Minibinder mutations at the helical face of a LEA-2 domain protein

This site poses a mixed chemical problem. The target, a late embryogenesis abundant protein LEA-2 subgroup domain-containing protein, offers a helical surface of leucine, valine and phenylalanine side chains, which calls for greasy, well-shaped partners. Around that patch lie acidic groups, an arginine and a polar loop with basic residues, so a binder must bury hydrophobic surface without putting the wrong charge beside it. The binder is a 66-residue minibinder that meets the site mainly with two helices. Structures and binding effects here all come from a structure prediction model and its view of the interface; nothing was measured in the lab.

Target sequence: MRRALLAGGLMAVTGLGGLSGCATMPATAARPVQPPKVELQRVEIAHYWPFYLDTKERRGSPLDLAFVFGLENPNDTTVTLEELRFTVAFEPGFEVNTVSVYERMSIPPRTTNQLRVHAAFDAYTTLLSLLVTGGFRLQEAGLKAPDQVKAWWEKVSDFGFEIAVTNGMATFRTDRGDSLAQFQGTFPKK
Starting binder sequence: NPSSLFNDEDFSDLLEVVFEQMKKSMRKYMEEKKGSGGGDDDEEFNKKFRKYKSMFIEILRELLQQ

Predicted structure:
Amino acid sequence: MRRALLAGGLMAVTGLGGLSGCATMPATAARPVQPPKVELQRVEIAHYWPFYLDTKERRGSPLDLAFVFGLENPNDTTVTLEELRFTVAFEPGFEVNTVSVYERMSIPPRTTNQLRVHAAFDAYTTLLSLLVTGGFRLQEAGLKAPDQVKAWWEKVSDFGFEIAVTNGMATFRTDRGDSLAQFQGTFPKK
Amino acid sequence: NPSSLFNDEDFSDLLEVVFEQMKKSMRKYMEEKKGSGGGDDDEEFNKKFRKYKSMFIEILRELLQQ
Repeated sequence: MRRALLAGGLMAVTGLGGLSGCATMPATAARPVQPPKVELQRVEIAHYWPFYLDTKERRGSPLDLAFVFGLENPNDTTVTLEELRFTVAFEPGFEVNTVSVYERMSIPPRTTNQLRVHAAFDAYTTLLSLLVTGGFRLQEAGLKAPDQVKAWWEKVSDFGFEIAVTNGMATFRTDRGDSLAQFQGTFPKK
Repeated sequence: NPSSLFNDEDFSDLLEVVFEQMKKSMRKYMEEKKGSGGGDDDEEFNKKFRKYKSMFIEILRELLQQ
């Protein structure tokens, strides 16, 4: 009883789609899906405090940066963002945070949408991240981690050092399966 | 008491993830600095990493004792 319905139903739906008025026109379905594009447009300061770092109390000044991305859909069909992730690095190339967003955003055909992603930092956790991701580099350069963090906090209000988005990866769902977009960028722009 | 949520095995697993990230970061830096003819033998790399790891553990112990 159930067996005949499943076998016929799916194939019939596919066949009917092929026989519809739209399907009888010359096939333009040969166009390949163009990968969606992700661009870092700017970085904004959402929250800032003057530098404070107390390793004994495990406390440091908070900082909230907003990363504004343009998400371009160059296709004639809708694509949907499923996941976006990236690494934040502070000049001179120290990775200080990794950000992941599970955002379901549909982007209409031939449209660019914006996505605003917040990354929260504080001077204490940034110090710890620096030791894990850049500790060897600091040792080689003879630099002290607290001094580097202080320099960043003192300069960030004017964007006085380069902020980088690295290892960017976004997953888009399309009508032909998943599409991956790699991206990177820096701010301020030259 | 939230400390019962983490056992010694979970902390050990977390540390291994951290050590692998430190090793990855060190390897990336050494490649960026020159791509150094790939000449660094594994023994020299491991010696430098043990020194870096020891420094990190020492700092971590000081932070956790506070």

In the starting model, binder helix 2 lays V18, Q21 and M22 against target V132, S25 against T133, and M26, Y29 and M30 against F136. K28 and K33 form salt bridges with target E95 and E140. From binder helix 3, Y52 packs on G135 and F136 while its side chain hydrogen-bonds to the backbone of L131 and V132. F56 and I59 cover L131, L63 sits on T55, and the terminal Q66 reaches the backbone of K56. This design is the first current lead.

The first mutant combines M26Y, in helix 2, with Q66D, at the C-terminus. The pair is predicted to be unfavorable for binding relative to the current lead, which stays. M26 had packed on target F136, and the Q66 side chain had held the backbone of K56. The model gives no reliable placement for either new residue. Aspartate is shorter than glutamine and may not reach as well, but the two mutations cannot be separated.

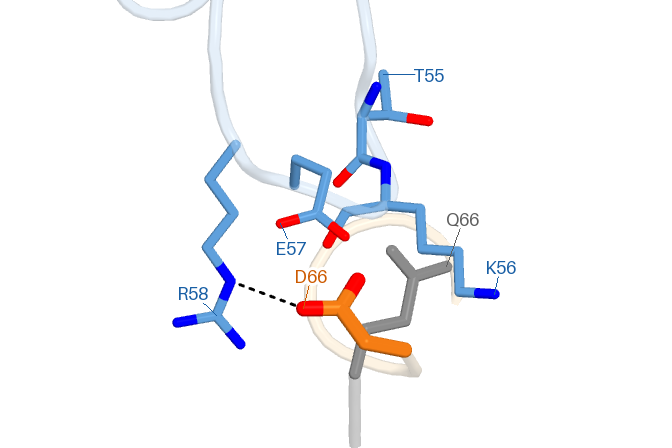
Close-up of Q66D, with the old side chain in gray, the new one in orange and target residues T55, K56 and R58 in blue. Throughout, dashed lines are the polar contacts of just the one model drawn; the text follows the consensus of the predictions, so the two can differ.

Y29R changes a helix 2 residue. It is the Y29R mutant whose binding is assessed here, and that binding is predicted to be far weaker than the current lead's, so the mutation is dropped. Y29 had packed on target F136 and R137; the arginine has no dependable modelled position. A likely reason is that the mutation swaps an aromatic ring for a positive charge close to the target's own R137.

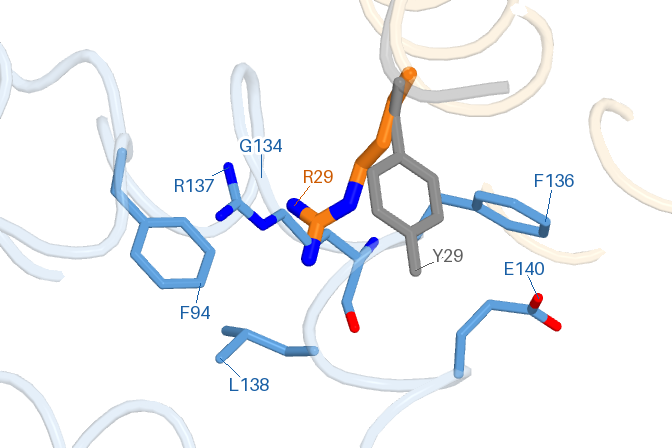
Close-up of Y29R, laid onto the earlier design's pose, near target F136, R137 and E140.

M22I sits one helical turn before M26. Seemingly, the M22I mutant's predicted affinity for the target is higher than the current lead's, and it becomes the new lead. Isoleucine still packs on target V132, as methionine did. Q21 loses its contact with V132, and Y52 keeps its bond to the backbone of L131 but not to that of V132. The listed contacts therefore do not explain the gain; a branched side chain may simply suit the valine better.

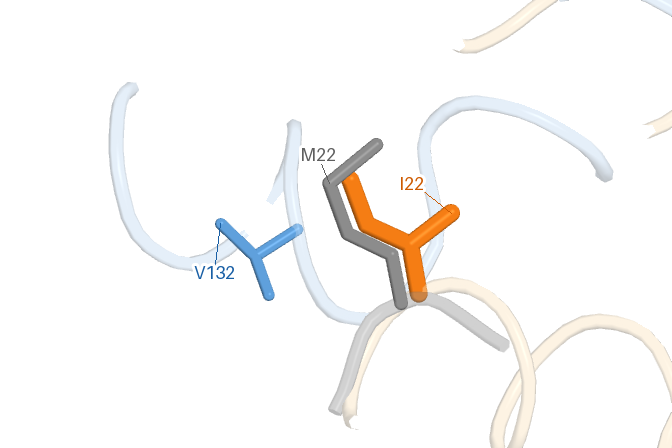
Close-up of M22I beside target V132.

The next mutant carries Q21H, K28R, Y52F and Q66E. Under these four mutations, binding is predicted to be much worse than with the current lead, which is kept. Before the change, K28 paired with target E95, Y52 bonded to the backbone of L131 and packed on G135 and F136, and Q66 lay on K56; Q21 made little contact. None of the replacements is placed with confidence. Y52F removes the hydroxyl needed for the tyrosine's hydrogen bond, a plausible cost, though the set does not isolate it.

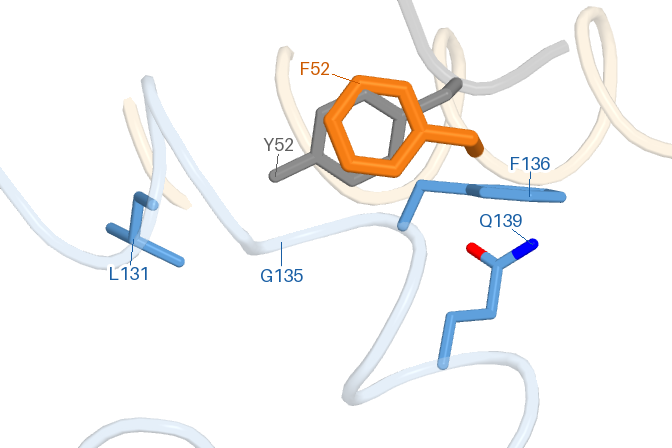
Close-up of Y52F near target L131, G135 and F136.

Y52N, I59M, L63K and Q65E all fall in helix 3. Together they are predicted to be strongly unfavorable for binding, and the current lead stands. Y52 had covered target G135 and F136, I59 had covered L131, and L63 had packed on T55 while its backbone bonded to R58. Q65 only grazed R58. The new side chains have no trustworthy pose. Losing the tyrosine ring and placing a lysine where a leucine packed could both hurt, but their shares are unknown.

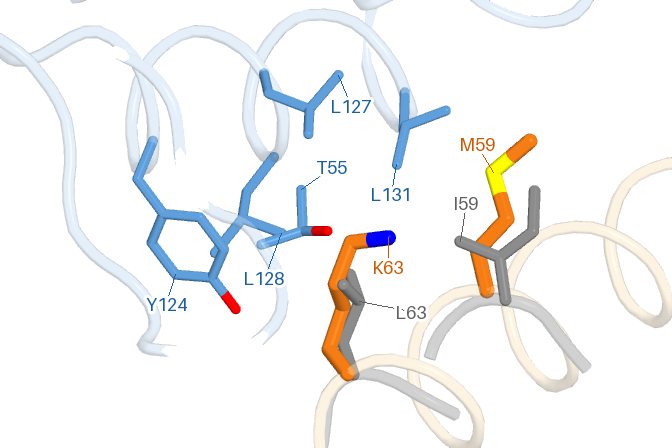
Close-up of L63K and I59M, laid onto the earlier design's pose, near target T55, L128 and L131.

K28R is tested alone on helix 2. It is the K28R mutant whose binding is assessed here, and that binding is predicted to be on par with the current lead's; the mutation is not carried forward. Lysine and arginine both form a salt bridge with target E95, which probably accounts for the tie, since the positive charge is preserved.

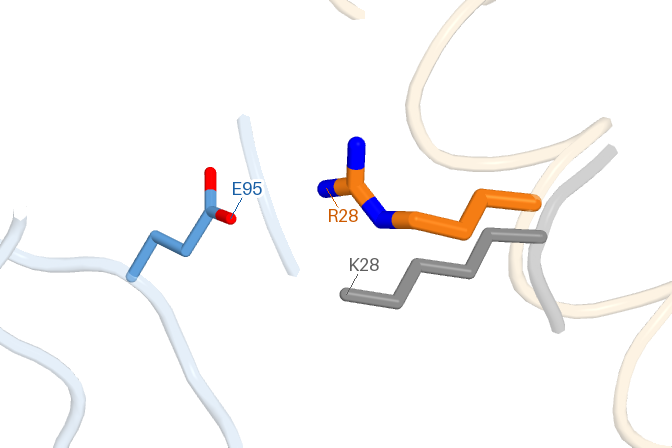
Close-up of K28R beside target E95.

I22L, K48I, L64D and Q65Y make up the following mutant. Seemingly, its predicted affinity for the target is much lower than the current lead's, so all four are discarded. I22 had packed on target V132, K48 on F136, and the backbone of L64 had bonded to R58; Q65 was marginal. The model cannot place the new residues confidently. The old contacts do not show which change does the damage.

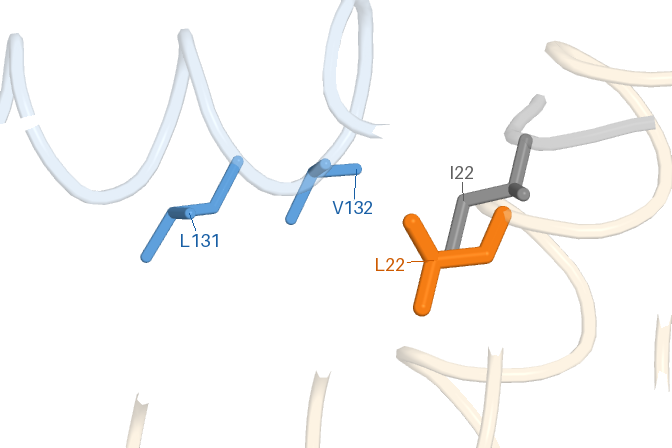
Close-up of I22L near target L131 and V132.

M30Y, in helix 2, is paired with Q65A, near the C-terminus. Under this pair, binding is predicted to be better than with the current lead, and both mutations are carried forward. M30 had packed on target F136; Y30 packs on F136 and E140 and also hydrogen-bonds to E140. A65 makes no lasting contact, while neighboring Q66 gains a hydrogen bond to T55. Some contacts disappear, including those of Y29 with E140 and K48 with F136. The tyrosine's added polar contact is a reasonable explanation, but Q65A may contribute.

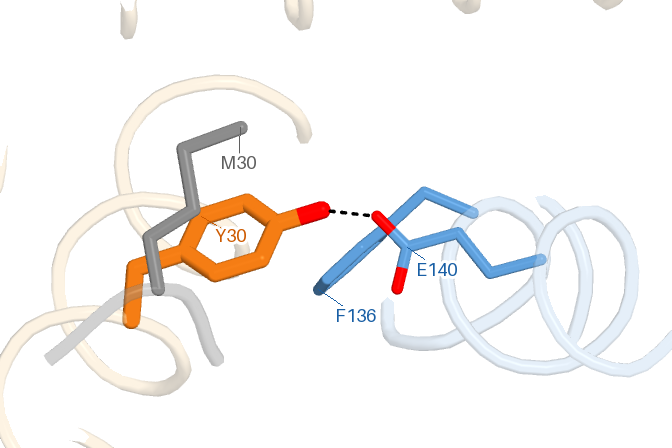
Close-up of M30Y with target F136 and E140.

Y29F returns to a helix 2 position already tried. It is predicted to be neutral for binding, and the current lead remains. Phenylalanine packs on target F136 and R137 just as tyrosine does. This suggests that the aromatic ring matters here and the hydroxyl does not.

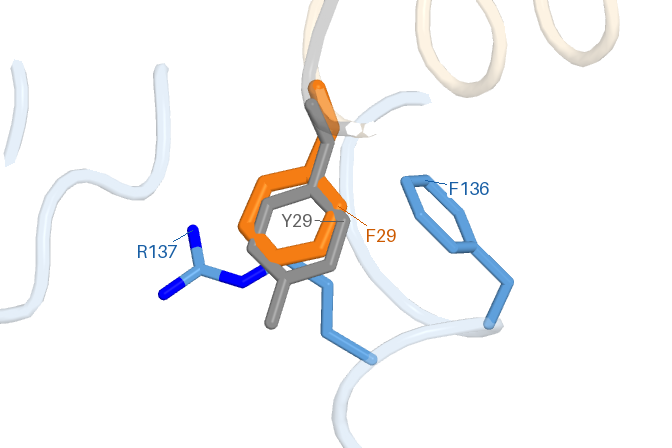
Close-up of Y29F with target F136 and R137.

G39E lies in the binder's loop between helices 2 and 3. It is the G39E mutant whose binding is assessed here, and that binding is predicted to be on par with the current lead's, which is retained. Neither glycine nor glutamate makes a steady contact with the target, so a small effect is unsurprising.

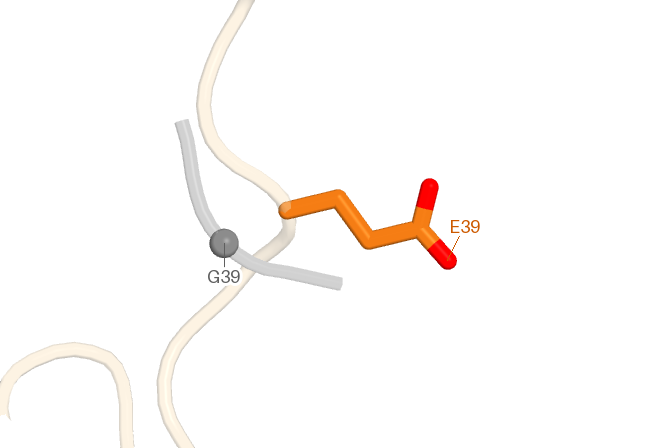
Close-up of G39E, with the old binder laid onto the new pose and no target residue close enough to draw.

M26G tests helix 2 position 26 by itself. Seemingly, the M26G mutant's predicted affinity for the target is much lower than the current lead's, and the mutation is rejected. M26 had packed on target F136, whereas glycine scarcely meets it. F45 moves onto F136, and Y29 and K33 gain polar contacts with E140, but Y30 loses its hydrogen bond there and M55 leaves Q139. Glycine has no side chain to fill the space, and the new contacts apparently do not compensate.

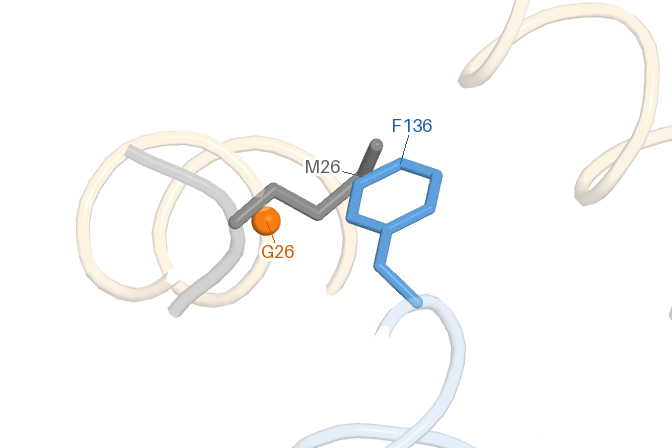
Close-up of M26G beside target F136.

Y30W replaces the helix 2 tyrosine introduced earlier. Under Y30W, binding is predicted to be worse than with the current lead, which stays. Y30 had packed on target F136 and E140 and bonded to E140; W30 holds no steady contact with the target. S25 now touches F136 and K33 pairs with E140, without making up the difference. Tryptophan is probably too bulky to take the tyrosine's place.

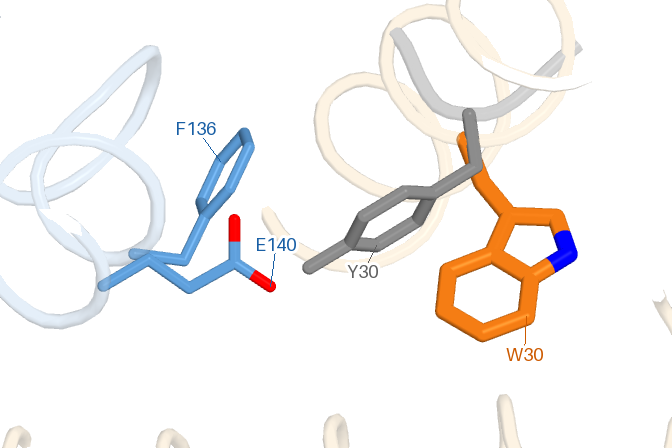
Close-up of Y30W near target F136 and E140.

S25H and M26G are neighbors on helix 2. The pair is predicted to be unfavorable for binding, and the current lead is unchanged. H25 still packs on target T133, as S25 did, but G26 again gives up most of the contact with F136. Y30 also loses its contacts with E140, while K48 gains a salt bridge there. The missing side chain at 26 is the likely weakness, as in M26G alone; the effect of S25H remains unclear.

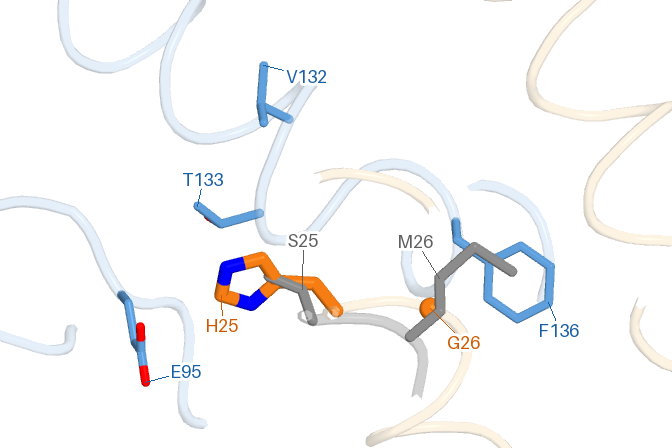
Close-up of S25H and M26G with target T133 and F136.

S12Q, K24R, S25H and K28R come together. It is this four-mutation mutant whose binding is assessed here, and that binding is predicted to be stronger than the current lead's; all four are carried forward. Q12 and R24 make no steady contact with the target, as was true of S12 and K24. H25 stays on T133, and R28 keeps the salt bridge with E95. With the contacts unchanged, the source of the gain is not visible, and K28R alone had made little difference earlier.

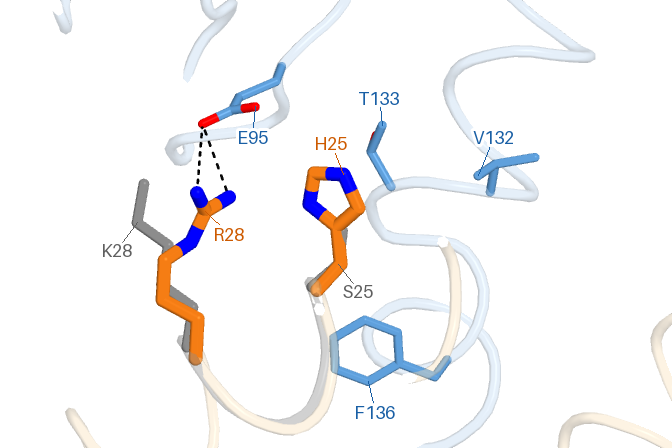
Close-up of S25H and K28R with target T133 and E95.

The last mutant carries Y29H, K48R, Y52R and L64F. Seemingly, its predicted affinity for the target is much lower than the current lead's, and none of the four is kept. Y29 had packed on target F136 and R137, and Y52 had packed on G135 and F136 and bonded to the backbone of L131; K48 and L64 were peripheral. The replacements have no confident position. Y52R puts a charge in place of an aromatic ring, a plausible fault, but the mutations are not separated.

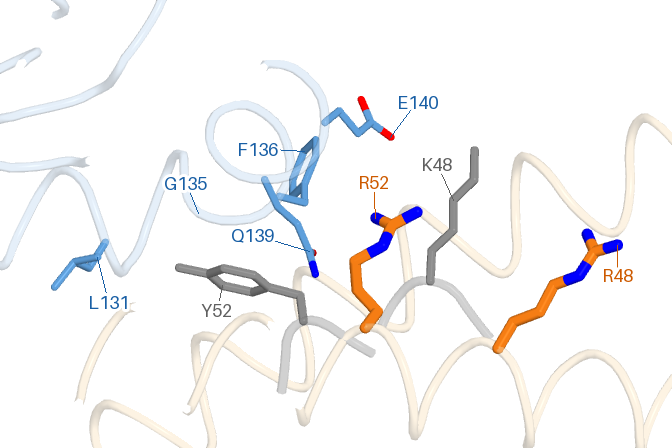
Close-up of Y52R and K48R near target L131, F136 and E140.

The best design is therefore the one carrying S12Q, M22I, K24R, S25H, K28R, M30Y and Q65A, and it is predicted to bind far better than the starting binder.

Final binder sequence: NPSSLFNDEDFQDLLEVVFEQIKRHMRRYYEEKKGSGGGDDDEEFNKKFRKYKSMFIEILRELLAQ

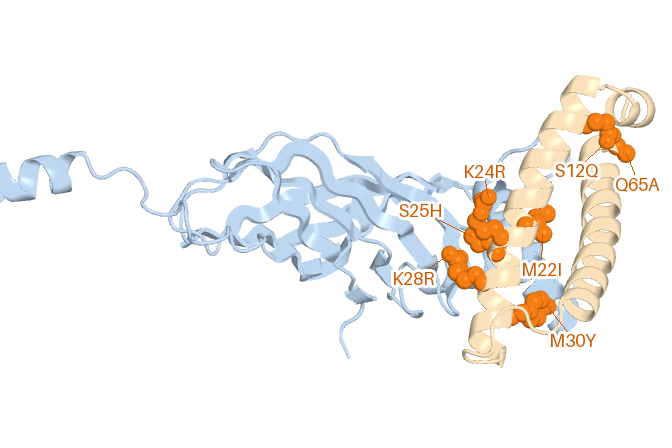
The whole final complex, with the target in pale blue, the binder in pale orange and the side chains that differ from the start as orange spheres.

What this target wants, as far as the predictions show, is a hydrophobic and aromatic helix pair with charge kept to the rim. Around target F136, they favor a side chain with real bulk at 26, where glycine is costly, an aromatic ring at 29, where phenylalanine does as well as tyrosine and arginine does badly, and tyrosine rather than tryptophan at 30. At 22, isoleucine is favored over methionine against V132. At 28, either lysine or arginine answers E95. Tyrosine at 52 looks valuable for both its ring and its hydrogen bond, yet phenylalanine, asparagine and arginine were tried there only within larger losing sets. The same doubt covers I59 and L63, which pack on L131 and T55, and Q66, whose acidic replacements appeared only in losing combinations. F56, over L131 and V132, was never varied. Histidine at 25 keeps the T133 contact, but its own benefit is unproven. The predictions advise most clearly against a positive charge at 29 or an empty space at 26, while position 39, away from the target, appears tolerant.